The target is superoxide dismutase [Fe] from Cupriavidus metallidurans.

Target sequence: MLYEMKPLGCEPAKLTGLSEKLIFSHYENNYGGAVKRLNAITATLAELDMATAPVFTLNGLKREELIATNSMILHEVYFDSLGDGGSLDGALKTAIERDFGSVERWQAEFTAMGKALGGGSGWVLLTYSPRDGRLVNQWASDHAHTLAGGTPVLALDMYEHSYHMDYGAKAAAYVDAFMQNIHWQRAATRFAAAVRD

Starting binder sequence: SRKERIVEAFLKAFYKNFGGKYDYDEVLKFMIKMAEKFEYDDEDLVEFLANFAQEQGGLSDFERQEMRRELKKAVKSGDPEEFEEIMKKFAR

Predicted starting complex, target first:
């Protein structure tokens, strides 16, 4: 299978506190790099003879496949999380209130998790768990950490490439900028799809 | 290449301090091939090396995260002594 880059999900010129140069570099180099890498891994795996492949080689390739796949998916969610997409309302707001007690409680926790990851890389995800029928703020220290069966609704990228061009070491300011740029309508669409599935 | 030197410096330090289950030359060849073929930049290298150390060295998630922070400097400099100091710290 040949993976292709999804068109950039946000309009960089409309973001506040996240420059066009940062967003285009993030999109082309980090996201584009993950897609290219996944295709190269997939091609390498297709040539591998499973009956004779050394264990270390197979495990290494499959680990890198998982990491590149998740990097591709999470960057797509990240770019879809950004933009001018209205206010939090409707079914997603109701679910956040139900599952976290209030929007303010959800926001405080999500923001604190992002700031705590500053400099250490990783992700903070708003994830729907169909097993539990509820939303969770999911901690991820790298691309490979996922909630089994969960579907990300929002993704905050805490890898330094997501903010260093604009903020340097000031990860906390970047998190505040992310929170100001959430595209709530696309998040609600992802939530609705996740609930139907 | 620079990627090759970084991977070699890391793996040499890792094998010296943690030991290894697999043949050093085969692991080195594989890791260099991956870093070059998959066009890893410095951030990719840091993650790749930290993941290797966790899996092959038995690091906890906390230890991996801390090593990743230190590997950022070592990968940027490419200094073999920095990799040695990191591996000694975490191999205890």
């Amino acid at each position: 299978m040949l993976y292709e880059m999804k068109p950039l999900g946000c309009e960089p010129a409309k973001l506040t506190g996240l420059s066009e140069k940062l967003i285009f570099s993030h999109y082309e180099n980090n996201y584009g790099g993950a897609v290219k890498r996944l295709n190269a891994i997939t091609a390498t795996l297709a040539e591998l003879d499973m009956a004779t492949a050394p264990v270390f080689t197979l495990n290494g390739l499959k680990r890198e496949e998982l990491i590149a796949t998740n990097s591709m998916i999470l960057h797509e969610v990240y770019f879809d999380s950004l933009g001018d997409g209205g206010s939090l309302d409707g079914a997603l707001k109701t679910a956040i209130e139900r599952d976290f007690g209030s929007v303010e409680r959800w926001q405080a926790e999500f923001t604190a998790m992002g700031k705590a990851l500053g400099g250490g890389s990783g992700w903070v995800l708003l994830t729907y768990s169909p097993r539990d029928g509820r939303l969770v703020n999911q901690w991820a220290s790298d691309h490979a950490h996922t909630l089994a069966g969960g579907t990300p609704v929002l993704a905050l990228d805490m890898y330094e490439h997501s903010y260093h061009m604009d903020y340097g070491a000031k990860a906390a300011a970047y998190v505040d900028a992310f929170m100001q740029n959430i595209h709530w309508q696309r998040a609600a669409t992802r939530f609705a799809a996740a609930v139907r599935d | 290449s620079r990627k090759e030197r970084i991977v070699e410096a890391f793996l040499k330090a890792f094998y010296k301090n943690f030991g290894g289950k697999y043949d050093y030359d085969e692991v080195l060849k594989f890791m260099i091939k991956m870093a070059e073929k998959f066009e890893y930049d410095d951030e990719d290298l840091v993650e790749f090396l930290a993941n290797f150390a966790q899996e092959q060295g038995g690091l906890s998630d906390f230890e991996r995260q801390e090593m990743r922070r230190e590997l950022k400097k070592a990968v940027k400099s490419g200094d073999p002594e920095e990799f040695e100091e990191i591996m000694k710290k975490f191999a205890r």

All structures and outcomes described here are a model's predictions, plausible but untested by experiment.

## Trial 1: F38L and D44Y

Replacing two binder residues, F38L and D44Y, is predicted to be tolerated, without gain, so the starting design remains the current lead. Leu38 keeps the phenylalanine's contacts with target Arg37, Ala40 and Ile41 but no longer reaches Leu61. Binder Tyr44 trades a salt bridge to target Arg37 for a hydrogen bond and packing there, plus a hydrogen bond to Ser71. Gains and losses may cancel.

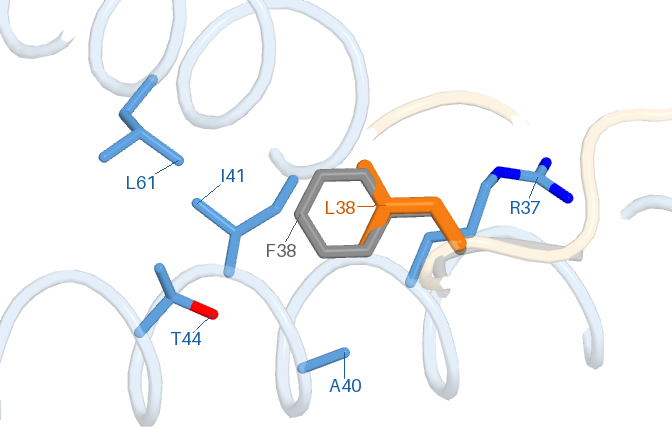
F38L near target Arg37, Ile41 and Leu61, with the old side chain gray, the new one orange and target residues blue. In every panel, a dashed line is a polar contact in that particular model; some don't hold up in repeat predictions, and the text doesn't count them.

## Trial 2: N51M and R68H

With N51M and R68H, the design ranks level with the current lead, and neither is kept. In binder helix 3, Met51 rests against target Ile67 and Asp142, which asparagine only grazes. In helix 4, His68 meets target Gly120 but gives up arginine's packing and hydrogen bond with Ser121.

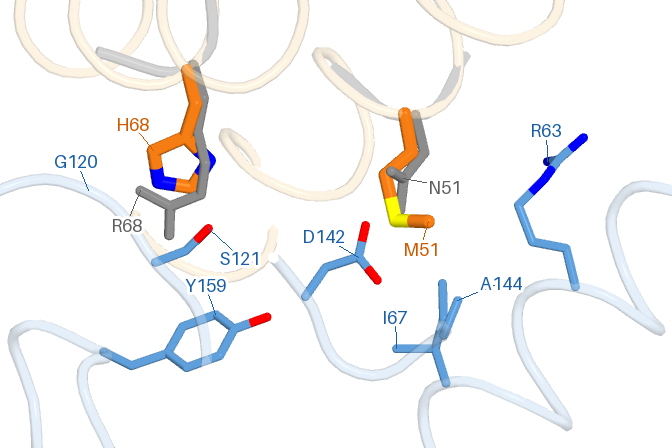
N51M and R68H beside target Ile67, Gly120, Ser121 and Asp142.

## Trial 3: L11V and R68Y

The design carrying L11V and R68Y is expected to be a far stronger binder and becomes the current lead. Binder position 11, in helix 1, makes no lasting target contact either way. Tyr68 loses arginine's hydrogen bond but lies against both Gly120 and Ser121 of the target. A flat ring plausibly suits this glycine-rich loop, where few side chains cover the backbone, although the trial does not separate the two replacements.

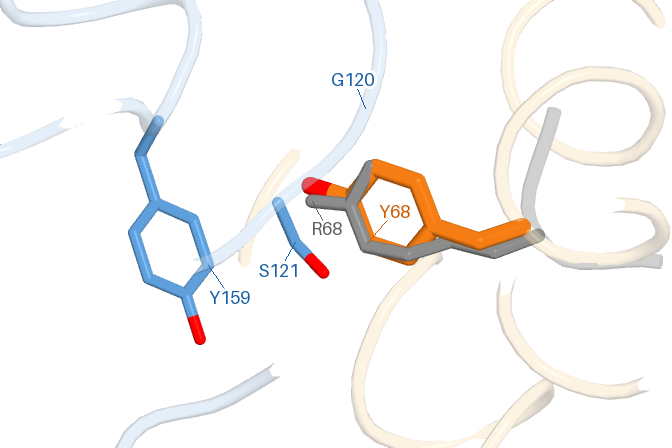
R68Y beside target Gly120, Ser121 and Tyr159.

## Trial 4: Y68G

Y68G alone is predicted to be severely damaging and is discarded. Glycine leaves target Gly120 and Ser121 without the ring's packing and may also loosen binder helix 4. This single replacement shows that the current lead depends on Tyr68.

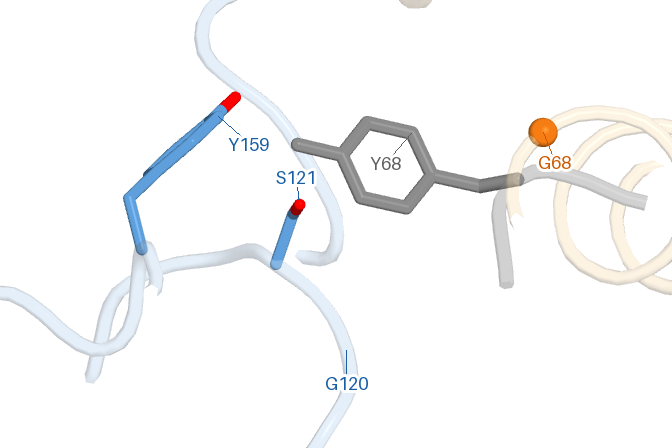
Y68G with target Gly120, Ser121 and Tyr159.

## Trial 5: F30T

F30T is computed to be favorable and joins the current lead. In binder helix 2, phenylalanine touches target Phe56, Thr57 and Gly60, whereas threonine touches only Phe56. Binder Met34 now reaches target Gly60, so the smaller side chain may let its neighbor settle against the target helix.

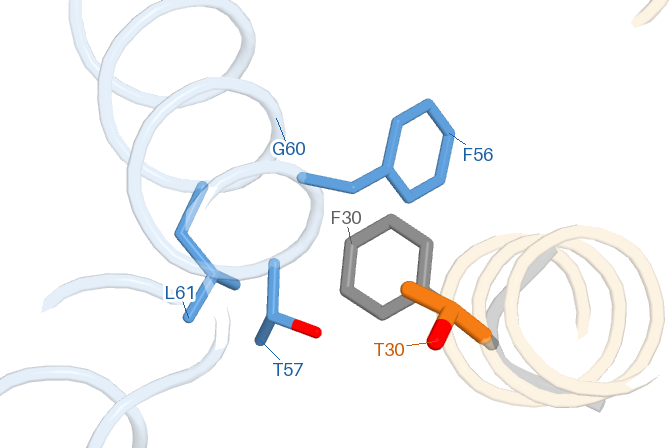
F30T facing target Phe56, Thr57, Gly60 and Leu61.

## Trial 6: D61E and Y68R

Together, D61E and Y68R rank lower and are dropped. The binder's loop residue 61 stays against target Trp139 and adds a hydrogen bond to Ser141. Arg68 exchanges ring packing for hydrogen bonds to the backbone of target Gly120 and Ser141, while binder Arg64 loses its bonds to target Ser121 and Ser141. The new polar contacts may simply displace existing ones.

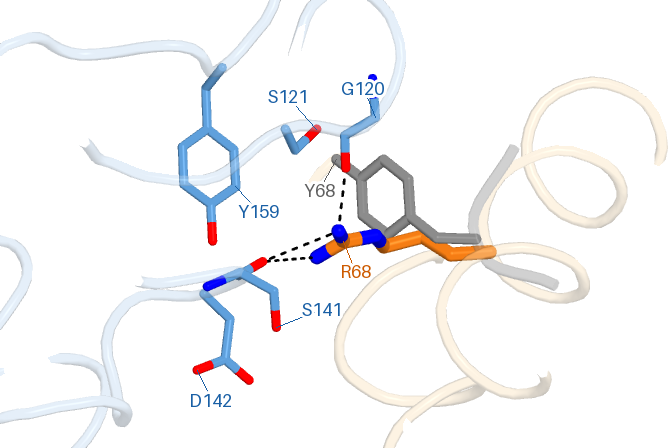
Y68R among target Gly120, Ser121 and Ser141.

## Trial 7: Y40A and Q65N

The variant with Y40A and Q65N greatly underperforms in silico, leaving the current lead unchanged. In the binder loop after helix 2, alanine loses Tyr40's packing against target Arg37 and its hydrogen bond to Glu64. In helix 4, the shorter Asn65 still bonds to target Ser121 but loses that residue's backbone and the contact with Ser141. Either shortening could be responsible.

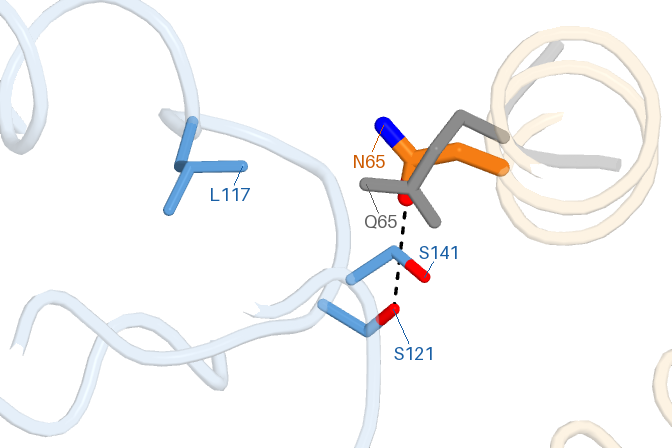
Q65N near target Leu117, Ser121 and Ser141.

## Trial 8: Y40E and Y68R

A much weaker binder is expected from Y40E with Y68R, and the pair is set aside. Glu40 holds neither target Arg37 nor Glu64, and binder Phe38 loses contact with target Ala40, Ile41 and Leu61. Arg68 bonds to the backbone of target Gly120 and touches Ser121 and Tyr159, apparently too little to offset losing both rings.

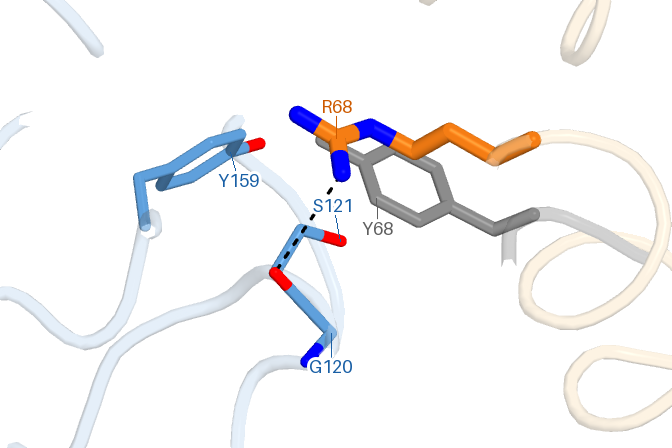
Y68R beside target Gly120, Ser121 and Tyr159.

## Trial 9: T30H and E43Q

Combining T30H and E43Q is computed to be strongly unfavorable, so the current lead stands. His30 adds contact with target Thr57, but binder Met31 and Met34 lose target Phe56 and Gly60, respectively, again suggesting crowding. In binder helix 3, Gln43 still bonds to target His161 but lacks glutamate's packing against Tyr159 and its bonds to the backbone of Glu160 and His161.

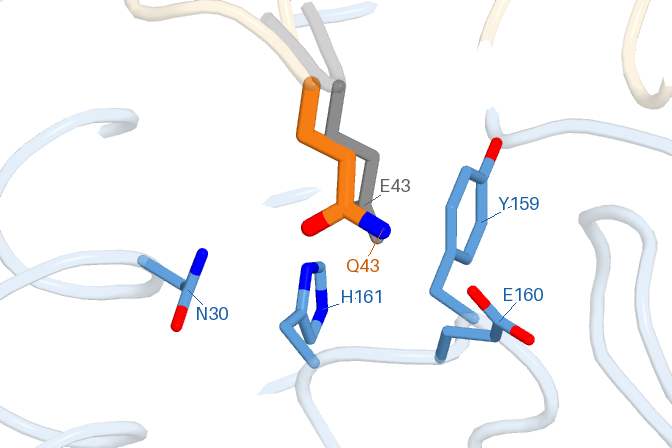
E43Q with target Tyr159, Glu160 and His161.

## Trial 10: M34S and D61Y

M34S with D61Y ranks far lower and is not carried forward. Small, polar Ser34 gives up methionine's packing against target Gly60 and Leu61. Tyr61 engages target His145 in place of Trp139, and binder Arg64 and Gln65 lose hydrogen bonds to target Ser141 and Ser121, respectively. The cost could arise at either patch.

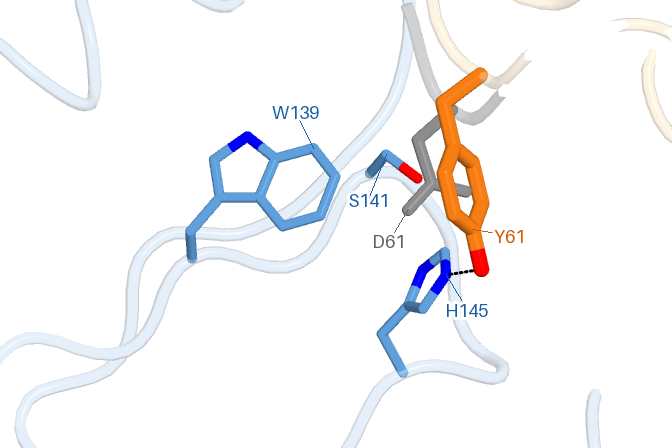
D61Y near target Trp139, Ser141 and His145.

## Trial 11: Q65H and Y68T

The pairing of Q65H and Y68T is predicted to be highly damaging and is rejected. Binder His65 touches target Gly120 and Ser141 without glutamine's hydrogen bonds to Ser121. Thr68 only brushes target Gly120, consistent with a small side chain being unable to cover the loop as tyrosine does.

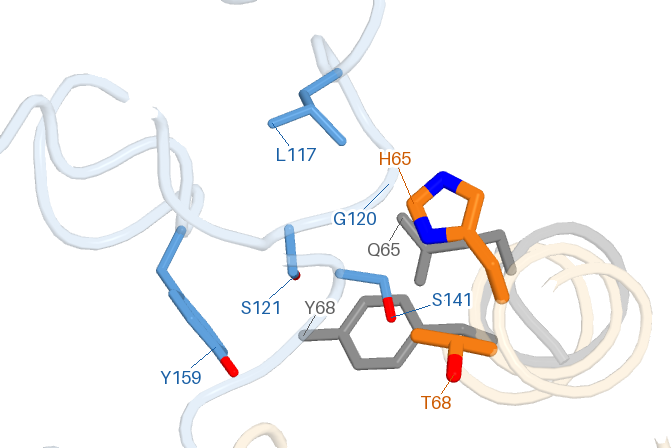
Q65H and Y68T beside target Gly120, Ser121 and Ser141.

## Trial 12: E43V and E47N

With E43V and E47N, the design underperforms by a wide margin in silico, and neither is retained. Binder Val43 keeps contact with target Tyr159 but cannot replace glutamate's hydrogen bonds to Glu160 and His161. Binder Asn47 still holds target Tyr159 and turns a close approach of like charges at Asp142 into a hydrogen bond. That exchange looks benign, making position 43 the likelier cause.

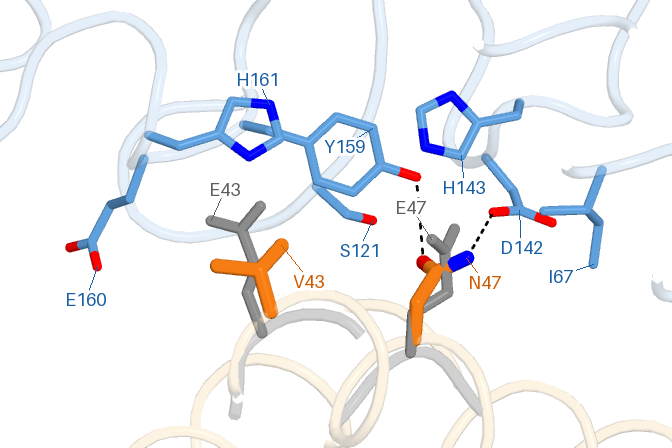
E43V and E47N among target Asp142, Tyr159, Glu160 and His161.

## Trial 13: E39Y and E43G

E39Y plus E43G is expected to give a far weaker binder, so both are dropped. Tyr39 trades a salt bridge with target Lys36 for contacts with Arg37 and Glu64, which binder Tyr40 loses. Gly43 releases target Tyr159, Glu160 and His161 altogether. Glutamine, valine and glycine at binder position 43 all accompany large setbacks, though none is tested alone.

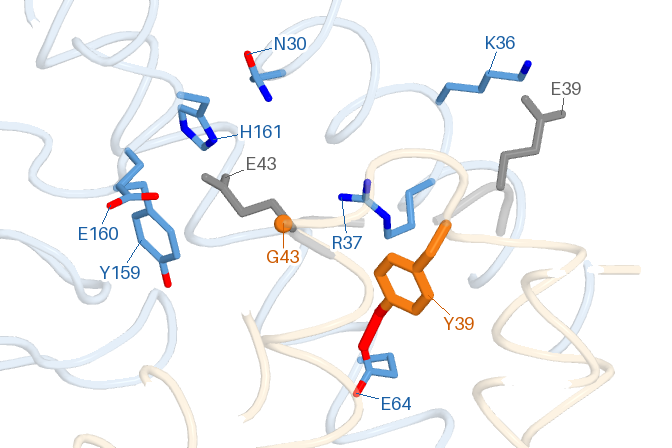
E39Y and E43G with target Lys36, Arg37, Glu64 and His161.

## Trial 14: D41Y and R64E

The combination of D41Y and R64E is computed to be unfavorable and is not adopted. Binder Tyr41 rests against target Asn29 and Asn30, where aspartate scarcely reaches Asn30. Binder Glu64 loses arginine's hydrogen bonds to target Ser121 and Ser141 and puts negative charge near Asp142. Lost bonds and repulsion probably outweigh the added packing.

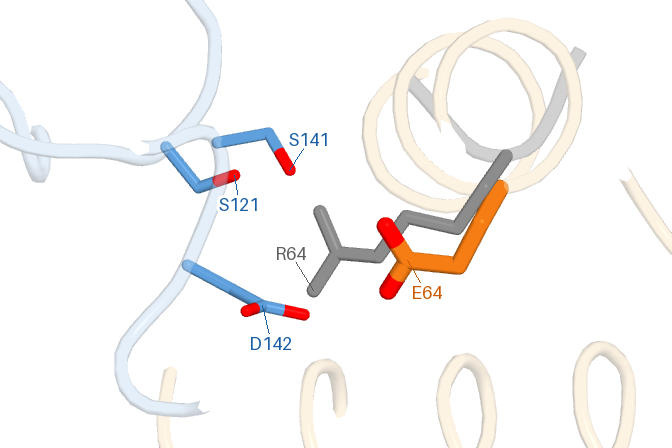
R64E near target Ser121, Ser141 and Asp142.

## Trial 15: V11L and E39M

The design with V11L and E39M ranks slightly higher and becomes the current lead. The restored Leu11 still has no stable target contact. Met39 gives up the salt bridge to target Lys36 and lies against target Glu64. Binder Tyr40 loses its hydrogen bond to that glutamate but gains packing against target Gly33 and Lys36. This repacking may explain the small gain, though neither replacement is isolated.

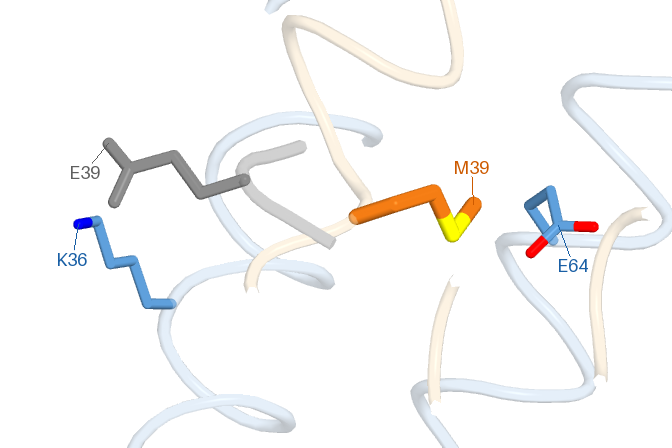
E39M beside target Lys36 and Glu64.

## Trial 16: Y40M

Y40M is predicted to be tolerated but brings no advantage, so the current lead keeps tyrosine. Met40 leaves target Gly33, Lys36 and Arg37 for target Glu64, while binder Met39 moves from that glutamate to target Lys36. The two loop residues seem able to exchange roles.

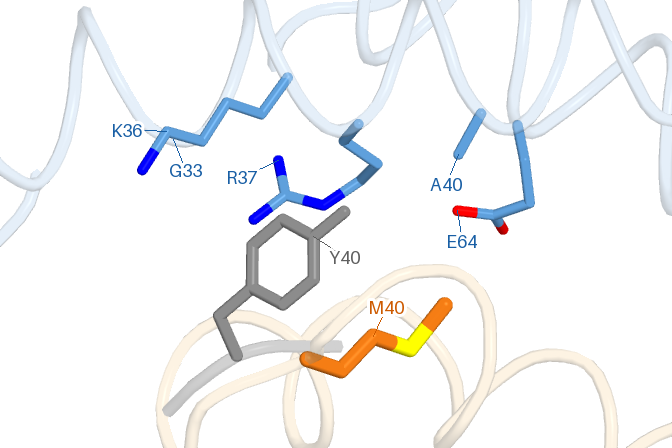
Y40M among target Gly33, Lys36, Arg37 and Glu64.

## The resulting design

The best design comes from trial 15 and ranks far higher than the start, from which it differs by F30T, E39M and R68Y.

Final binder sequence: SRKERIVEAFLKAFYKNFGGKYDYDEVLKTMIKMAEKFMYDDEDLVEFLANFAQEQGGLSDFERQEMYRELKKAVKSGDPEEFEEIMKKFAR

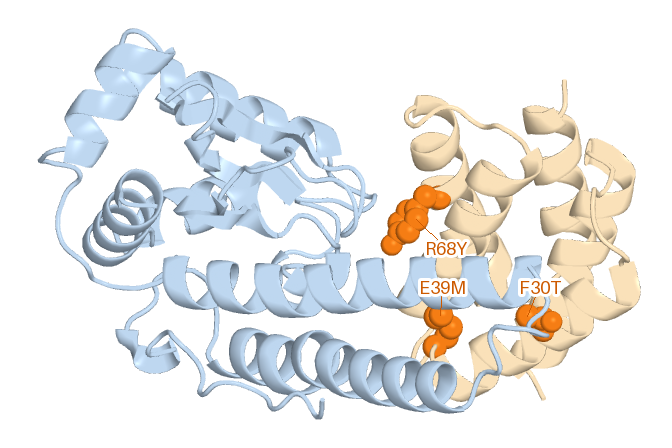
The whole final complex, with the target pale blue, the binder pale orange and side chains that differ from the start as orange spheres.

The predictions favor, most clearly, tyrosine at binder position 68, lying against target Gly120 and Ser121; histidine, tried alongside N51M, shows no similar gain. Evidence from paired replacements also supports long polar side chains nearby: binder Arg64 and Gln65 for target Ser121 and Ser141, and binder Glu43 for target Tyr159 and His161.

Along the target helices, the predictions favor a compact threonine at binder position 30 beside target Phe56 and, less certainly, a hydrophobic Met34 against target Gly60 and Leu61. Binder positions 39 and 40 appear to suit large, uncharged side chains, with either tyrosine or methionine serving at 40 when Met39 is present.

The replacement most clearly to avoid is glycine at binder position 68. Designs also rank lower when they carry threonine or arginine there, alanine or glutamate at 40, serine at 34, any tested replacement of Glu43, or an acid at 64 beside target Asp142. New contacts are best judged together with those that neighboring residues lose.